Q: The starting design is an antibody Fv against a DUF1491 family protein from Acetobacteraceae.

Target: MGARLKTGLWVRAVLRRISSDGTSAMVLKKGDEDAGAVLIVLTDRSGGTGVLREDGNGWARVDATDPAGVDAYLERQKKYDPDLWIIELEMRDVSQPIERTLGSRRLDLDEEA

Starting design: VH: QVQLVQSGAEVKKPGASVKVSCKASGYTASSFIVHWVRQAPGQGLEWMGWIDTSDGETNYAQKVQGRVTMTADTSTSTAYMDLRSLRSDDTAVYYCARSWDYSIIRVWGQGTTVTVSS VL: DIVMTQTPLSLSVTPGQPASISCKSSQSLVDDDGIDALYWYLQKPGQPPQLLIYEADLRGSGVPDRFSGSGSGTDFTLKISRVEAEDVGIYYCMQSLERPYTFGQGTKVEIK

Modelled complex:
Amino acid sequence: MGARLKTGLWVRAVLRRISSDGTSAMVLKKGDEDAGAVLIVLTDRSGGTGVLREDGNGWARVDATDPAGVDAYLERQKKYDPDLWIIELEMRDVSQPIERTLGSRRLDLDEEA
Amino acid sequence: QVQLVQSGAEVKKPGASVKVSCKASGYTASSFIVHWVRQAPGQGLEWMGWIDTSDGETNYAQKVQGRVTMTADTSTSTAYMDLRSLRSDDTAVYYCARSWDYSIIRVWGQGTTVTVSS
Amino acid sequence: DIVMTQTPLSLSVTPGQPASISCKSSQSLVDDDGIDALYWYLQKPGQPPQLLIYEADLRGSGVPDRFSGSGSGTDFTLKISRVEAEDVGIYYCMQSLERPYTFGQGTKVEIK
Repeated sequence: MGARLKTGLWVRAVLRRISSDGTSAMVLKKGDEDAGAVLIVLTDRSGGTGVLREDGNGWARVDATDPAGVDAYLERQKKYDPDLWIIELEMRDVSQPIERTLGSRRLDLDEEA
Repeated sequence: QVQLVQSGAEVKKPGASVKVSCKASGYTASSFIVHWVRQAPGQGLEWMGWIDTSDGETNYAQKVQGRVTMTADTSTSTAYMDLRSLRSDDTAVYYCARSWDYSIIRVWGQGTTVTVSS
Repeated sequence: DIVMTQTPLSLSVTPGQPASISCKSSQSLVDDDGIDALYWYLQKPGQPPQLLIYEADLRGSGVPDRFSGSGSGTDFTLKISRVEAEDVGIYYCMQSLERPYTFGQGTKVEIK
């Protein structure tokens, strides 16, 4: 059964889990604690950037991949949706997949591995 | 990735004014909140107010109300704090600090020393 | 104004030993969403403040896991599980529930 957590609880659980794994993550903008949508801003030390948005129960990468494009996208999304959460995630390499580490907005199913 | 760089140290006489600048560089959205916080020698931190760069709205601490003006120039990503009618007890390091909303203050400038002496 | 009171004001610690700093507010810092508007900063010698903990118990980006925050309402604690030489400085709590935002007096942490 895939129960959905309130957004604020989900965000804080993810932040605690990712911080334990040695990846830096932080809230940049709080949104609605109950049902706010979430954007993930990805950064790395090489100047790479990216954005993930929610897509069903998973994540999709937004086409804005340079810093100016990311800024423009985020500013537009903030204006359209004041309830939006923005989370920053510092990775080793923004081109690598991170979606499995984030998990879904539903409680995860058991893995067979 | 965001850095805040402040203008250099100032020495002023009582009654003068000082204007400190705070320029953001790197990954910057045009709408954010800039806070100003000062620290007198050997003392703690004192919040002075903020400016919302999206609309220029300000909120000042009562202690400096009437003597301070905070402004922003979004075309240069620079915020300013102008403190007038300086007194010797305004001697402090003045910091700018940035948040995306009013609550999480994450990035701080290096500080600007203002010395007010006769 | 919300008064923030820190204890102790000064702390001398042997390297590798734990440290604990208390912050008490004159009123509850719980906001309308049930979240504590309480922050911890470290100001190292000659540096600006840097964020350690936000919302009482969340570590800021890049902050080592030896730092932890706890507490709710009016009583909050910052713990350093094993103090290192680089942890020397002045620790401040801050509230952002109501303007003006206010800081505690600071706790100076030194190495013995």

How does it sit, numbering each chain sequentially?

A: Heavy-chain Trp100, Ile104 and Arg106 and light-chain Tyr54 lie along the target's Met26 to Lys29 strand. Light-chain Glu55 and Asp57 form salt bridges with basic target residues nearby. All structures and outcomes here are computed predictions of the interface, not measurements.

Q: Suppose we introduce light-chain Ile35Trp. What happens to binding?

A: Predicted binding increases greatly, making this candidate the reference, the design to build on and compare against. In CDR-L1, isoleucine touches only target Arg12. Tryptophan also reaches target Lys30 and Trp85 and hydrogen-bonds to Glu33, so its broad ring probably fills space left open before.

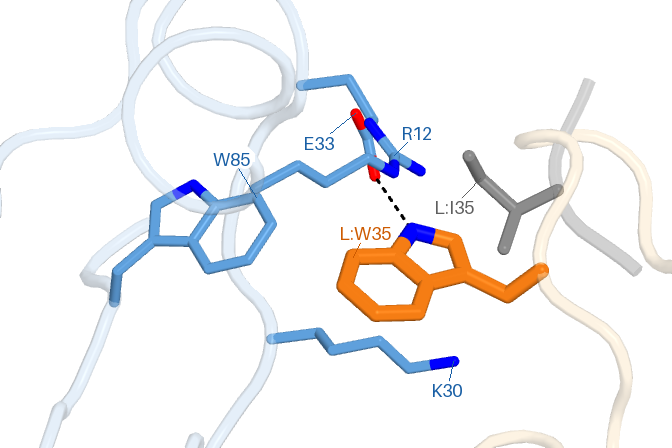
Light-chain Ile35Trp, old side chain gray and new orange, with target Arg12, Lys30, Glu33 and Trp85 in blue. Only one of the repeated predictions is pictured each time, with dashes for its possible hydrogen bonds; the description keeps to bonds found in a majority of the models.

Q: Say what heavy-chain Arg106Tyr + light-chain Tyr54Asn does to the interaction.

A: It tightens the modelled interaction, and both substitutions carry forward. In CDR-H3, Tyr106 gives up arginine's salt bridge to target Glu88 but still rests against Met26 and Leu28, nonpolar neighbours that may suit a ring better. Framework Asn54 hydrogen-bonds to the target backbone at Ala25 and Val27, where tyrosine bonds only to Val27. Either change could be responsible.

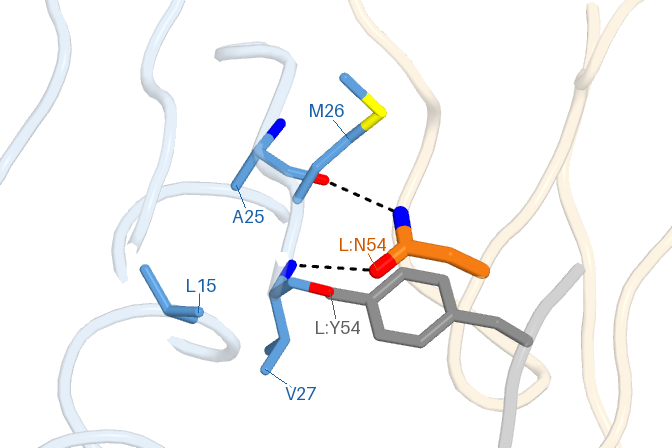
Light-chain Tyr54Asn with target Ala25, Met26 and Val27.

Q: With heavy-chain Ala29Ser + Ser31Thr + light-chain Trp35Asn, does the binder hold on differently?

A: Yes, it is predicted to lose much of its hold. No reliable pose emerges. Losing tryptophan's packing is a plausible cause, though the two CDR-H1 changes beside target Glu75 may contribute.

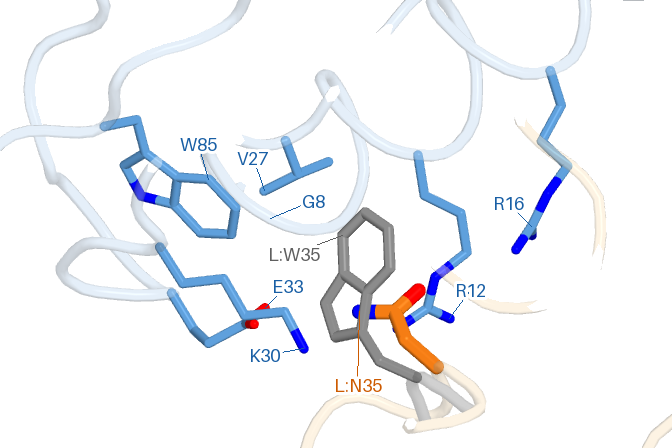
Light-chain Trp35Asn laid onto the reference pose, with target Arg12, Lys30 and Trp85.

Q: Does heavy-chain Ser31Asn + light-chain Arg59Gln + Ser61Leu improve on the reference?

A: No, predicted binding declines sharply. Heavy-chain Asn31 adds a hydrogen bond to target Lys78. In CDR-L2, Gln59 bonds to target Ser24 instead of Gly22, and Leu61 trades a bond to target Glu88 for packing. These exchanges do not explain so large a drop.

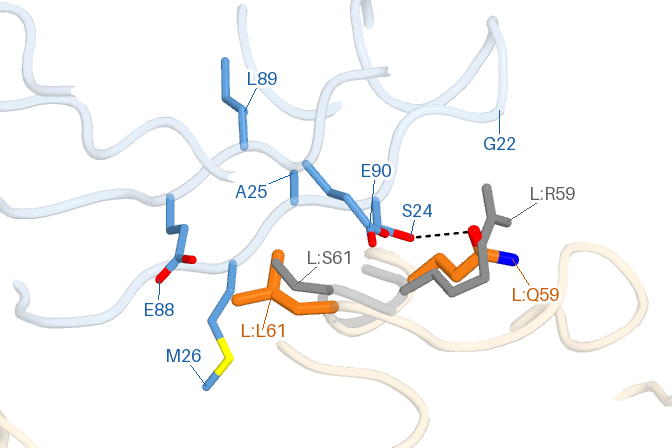
Light-chain Arg59Gln + Ser61Leu with target Gly22, Ser24, Met26 and Glu88.

Q: What happens with heavy-chain Ser31Gly + light-chain Asp33Arg + Asp57Trp?

A: Computed binding increases, and this becomes the reference. Light-chain Arg33 removes a negative charge beside target Glu33, probably easing repulsion, and bonds to target Gly31's backbone. Light-chain Trp57 loses a salt bridge to target Arg16 but lies against both it and Leu15. Heavy-chain Gly31 keeps the backbone bond to target Lys78. No single substitution can take the credit.

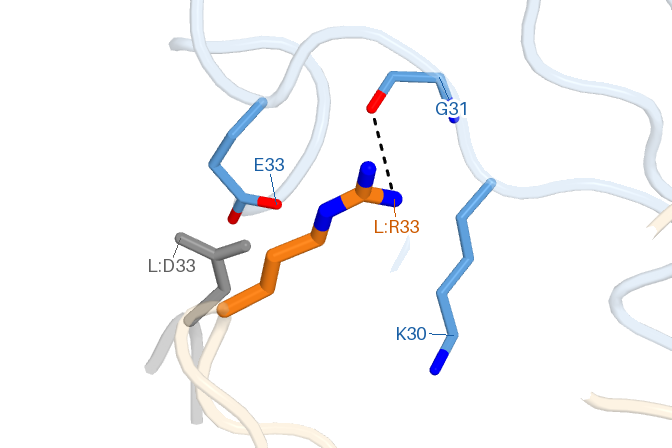
Light-chain Asp33Arg with target Lys30, Gly31 and Glu33.

Q: Say what heavy-chain Asp101Tyr + Ile104Val + light-chain Leu58Ile does.

A: It greatly loosens the predicted interaction. In CDR-H3, Tyr101 reaches target Lys78 but loses aspartate's bond to the Lys30 backbone, while the shorter Val104 only grazes target Leu28. Light-chain residue 58 moves from target Leu15 to Ala25. The lost bond and thinner packing may both matter.

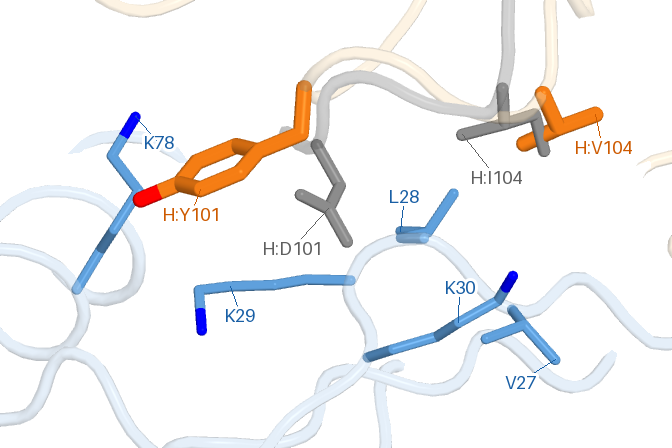
Heavy-chain Asp101Tyr + Ile104Val with target Leu28, Lys29, Lys30 and Lys78.

Q: If we swap in heavy-chain Asp101Asn alone, does the hold change?

A: Yes, the modelled hold is far weaker. Asparagine bonds to the target backbone at Leu28 instead of Lys30 and leaves Lys29, while CDR-H1 loses backbone bonds to target Glu75 and Lys78. Since size hardly changes, aspartate's charge and bonding geometry probably matter beside these lysines.

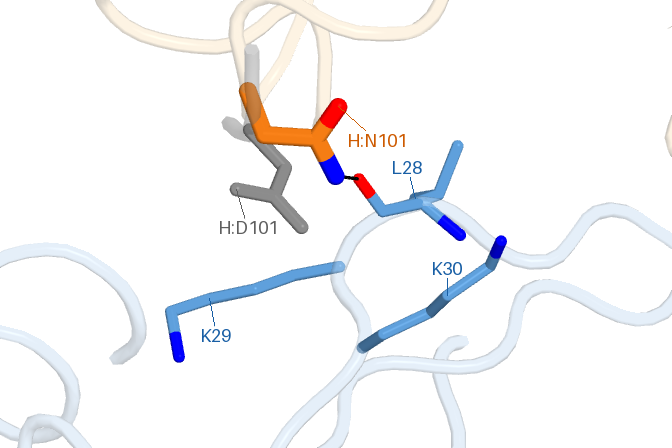
Heavy-chain Asp101Asn with target Leu28, Lys29 and Lys30.

Q: Does heavy-chain Arg98Lys + light-chain Ser61Ile bind better than the reference?

A: No, predicted binding is on a par, so the reference stays. In CDR-H3, lysine preserves the salt bridge to target Asp71. Isoleucine loses serine's bond to target Glu88 but nestles against a patch including Met26, Thr43 and Glu90, perhaps an even trade.

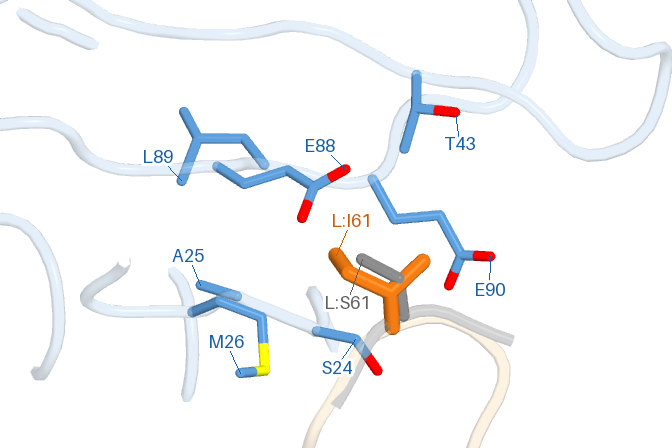
Light-chain Ser61Ile with target Met26, Thr43, Glu88 and Glu90.

Q: Suppose we introduce heavy-chain Asp101Trp + light-chain Gly60Phe. What happens?

A: Expected binding decreases steeply, and the binder's placement is uncertain. In the reference, the aspartate bonds to target Lys30 and the CDR-L2 glycine's backbone to target Ser24. Bulky rings could disrupt either contact.

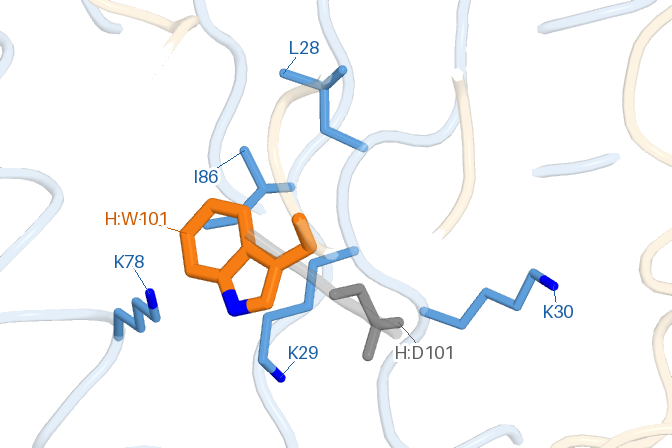
Heavy-chain Asp101Trp with target Lys29, Lys30 and Lys78.

Q: Say what light-chain Asn54Asp + Glu55Arg + Ser61Lys does to the interaction.

A: It loosens the computed interaction severely, leaving no dependable pose. Aspartate lacks asparagine's side-chain donor for bonding to the target strand, arginine reverses the charge paired with target Lys30, and lysine replaces the serine bonded to target Glu88. The first two seem likelier causes, but neither is isolated.

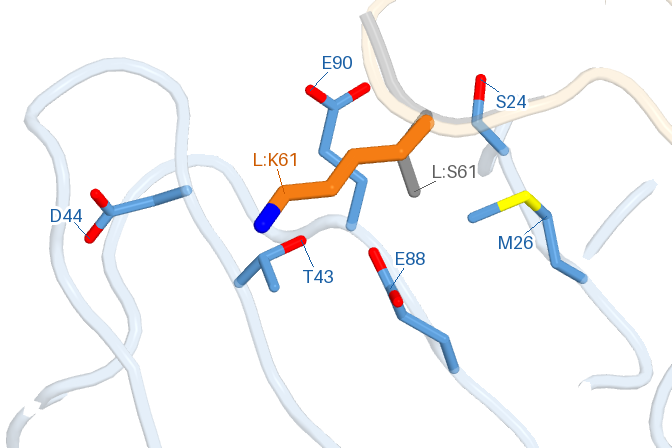
Light-chain Ser61Lys laid onto the reference pose, with target Met26, Glu88 and Glu90.

Q: Does the binder hold on differently with heavy-chain Tyr27Lys?

A: Not really; the predicted hold is about the same, and the reference keeps tyrosine. That CDR-H1 ring touches target Ala68, Asp71 and Ala72 and bonds to Glu75. Lysine finds no lasting contact, though heavy-chain Thr28 now meets target Glu75. The ring's contacts appear dispensable.

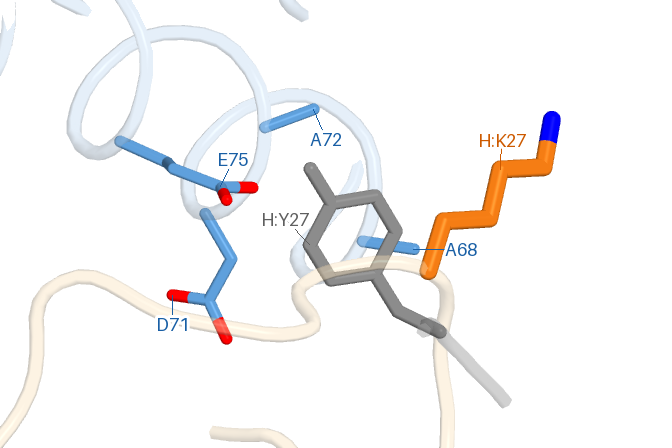
Heavy-chain Tyr27Lys with target Ala68, Asp71, Ala72 and Glu75.

Q: Does heavy-chain Ser30Val + Trp100Ser + light-chain Arg59Tyr improve on the reference?

A: No, predicted binding declines heavily, without a trustworthy pose. Heavy-chain Trp100 spans target Leu28, Leu74 and Ile86, a nonpolar surface that serine probably cannot cover. The candidate also removes side chains that hydrogen-bond to target Glu75 and Gly22, so the cause may be shared.

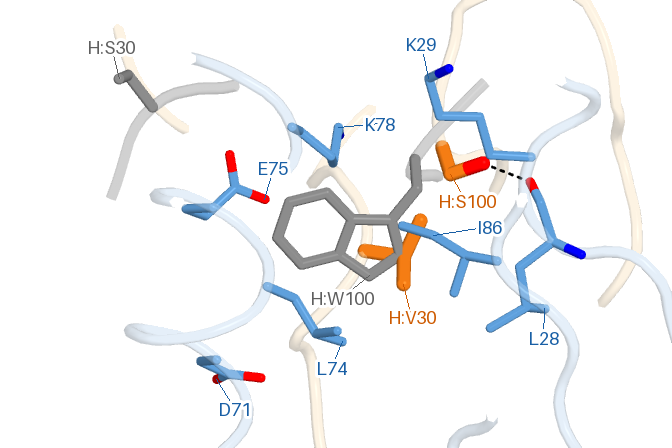
Heavy-chain Ser30Val + Trp100Ser with target Leu28, Leu74, Glu75 and Ile86.

Q: What happens to binding with light-chain Arg33Asp + Trp35Tyr?

A: Modelled binding decreases greatly. The pose is unresolved, but aspartate could restore repulsion with target Glu33, and tyrosine may not match tryptophan's reach across target Val11, Leu15, Val27 and Trp85.

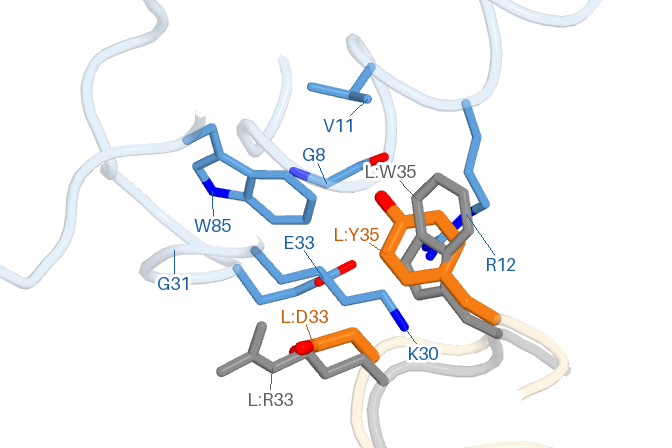
Light-chain Arg33Asp + Trp35Tyr laid onto the reference pose, with target Arg12, Glu33 and Trp85.

Q: Say what heavy-chain Gly31Ile + light-chain Trp35Asp + Asn54Tyr does.

A: It greatly loosens the predicted interaction, and the pose shifts. Light-chain Asp35 forms salt bridges with target Arg12 and Lys30, but sacrifices the ring's packing and sits near negative Glu33. Light-chain Tyr54 loses the bond to target Ala25, and heavy-chain Ile31 the one to target Lys78. The new charge pairs apparently cannot compensate.

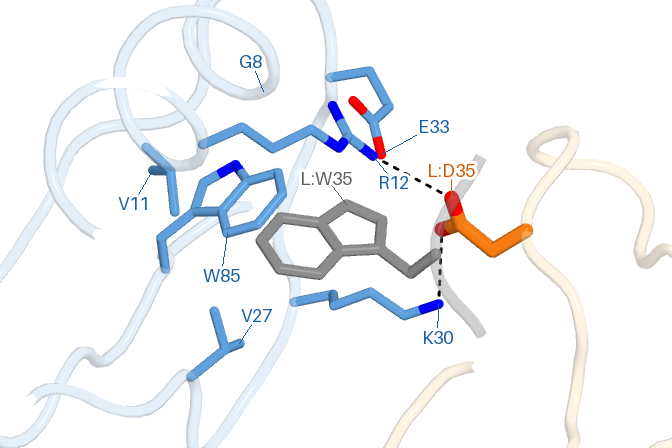
Light-chain Trp35Asp with target Arg12, Lys30, Glu33 and Trp85.

Q: If we swap in light-chain Arg33Asp + Trp35Asp + Asn54Tyr, does the hold change?

A: Yes, the binder is predicted to hold far less well. Both aspartates pair with target Lys30, yet both approach Glu33, probably crowding negative charges together. Tryptophan's packing disappears, along with asparagine's bond to target Ala25 and heavy-chain Arg98's salt bridge to target Asp71.

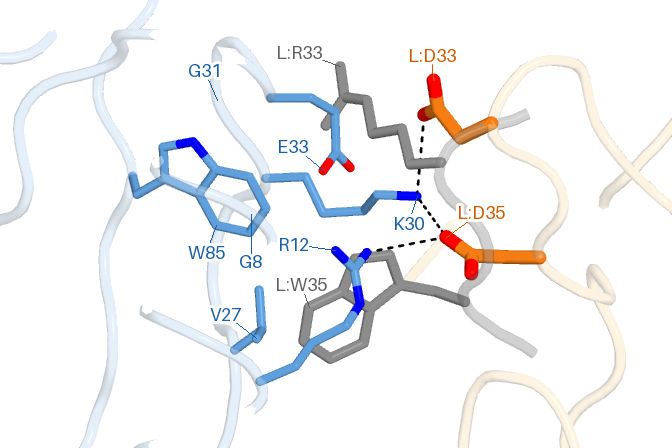
Light-chain Arg33Asp + Trp35Asp with target Arg12, Lys30 and Glu33.

Q: Which design comes out best overall?

A: The one carrying heavy-chain Ser31Gly + Arg106Tyr and light-chain Asp33Arg + Ile35Trp + Tyr54Asn + Asp57Trp, predicted to bind far better than the start.

Final design: VH: QVQLVQSGAEVKKPGASVKVSCKASGYTASGFIVHWVRQAPGQGLEWMGWIDTSDGETNYAQKVQGRVTMTADTSTSTAYMDLRSLRSDDTAVYYCARSWDYSIIYVWGQGTTVTVSS VL: DIVMTQTPLSLSVTPGQPASISCKSSQSLVDDRGWDALYWYLQKPGQPPQLLINEAWLRGSGVPDRFSGSGSGTDFTLKISRVEAEDVGIYYCMQSLERPYTFGQGTKVEIK

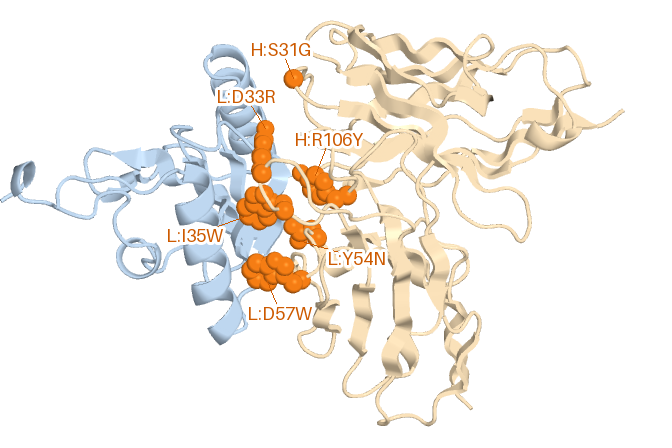
The final complex, target pale blue and binder pale orange, with side chains that differ from the start as orange spheres.

Q: What does this target want from a binder?

A: The predictions most clearly favor tryptophan at light-chain 35, against target Arg12, Lys30 and Trp85, and aspartate at heavy-chain 101, beside target Lys29 and Lys30. Single substitutions support both.

Combined changes suggest light-chain Asn54 for bonding to the target strand, Arg33 beside target Glu33, and Glu55 opposite target Lys30. They also point to aromatic packing from heavy-chain Trp100 and Tyr106 and light-chain Trp57. Heavy-chain 27 appears more tolerant.

The predictions favor avoiding acidic side chains at light-chain 33 and 35, any shrinking of the tryptophan at 35, and even a similarly sized neutral replacement for heavy-chain Asp101.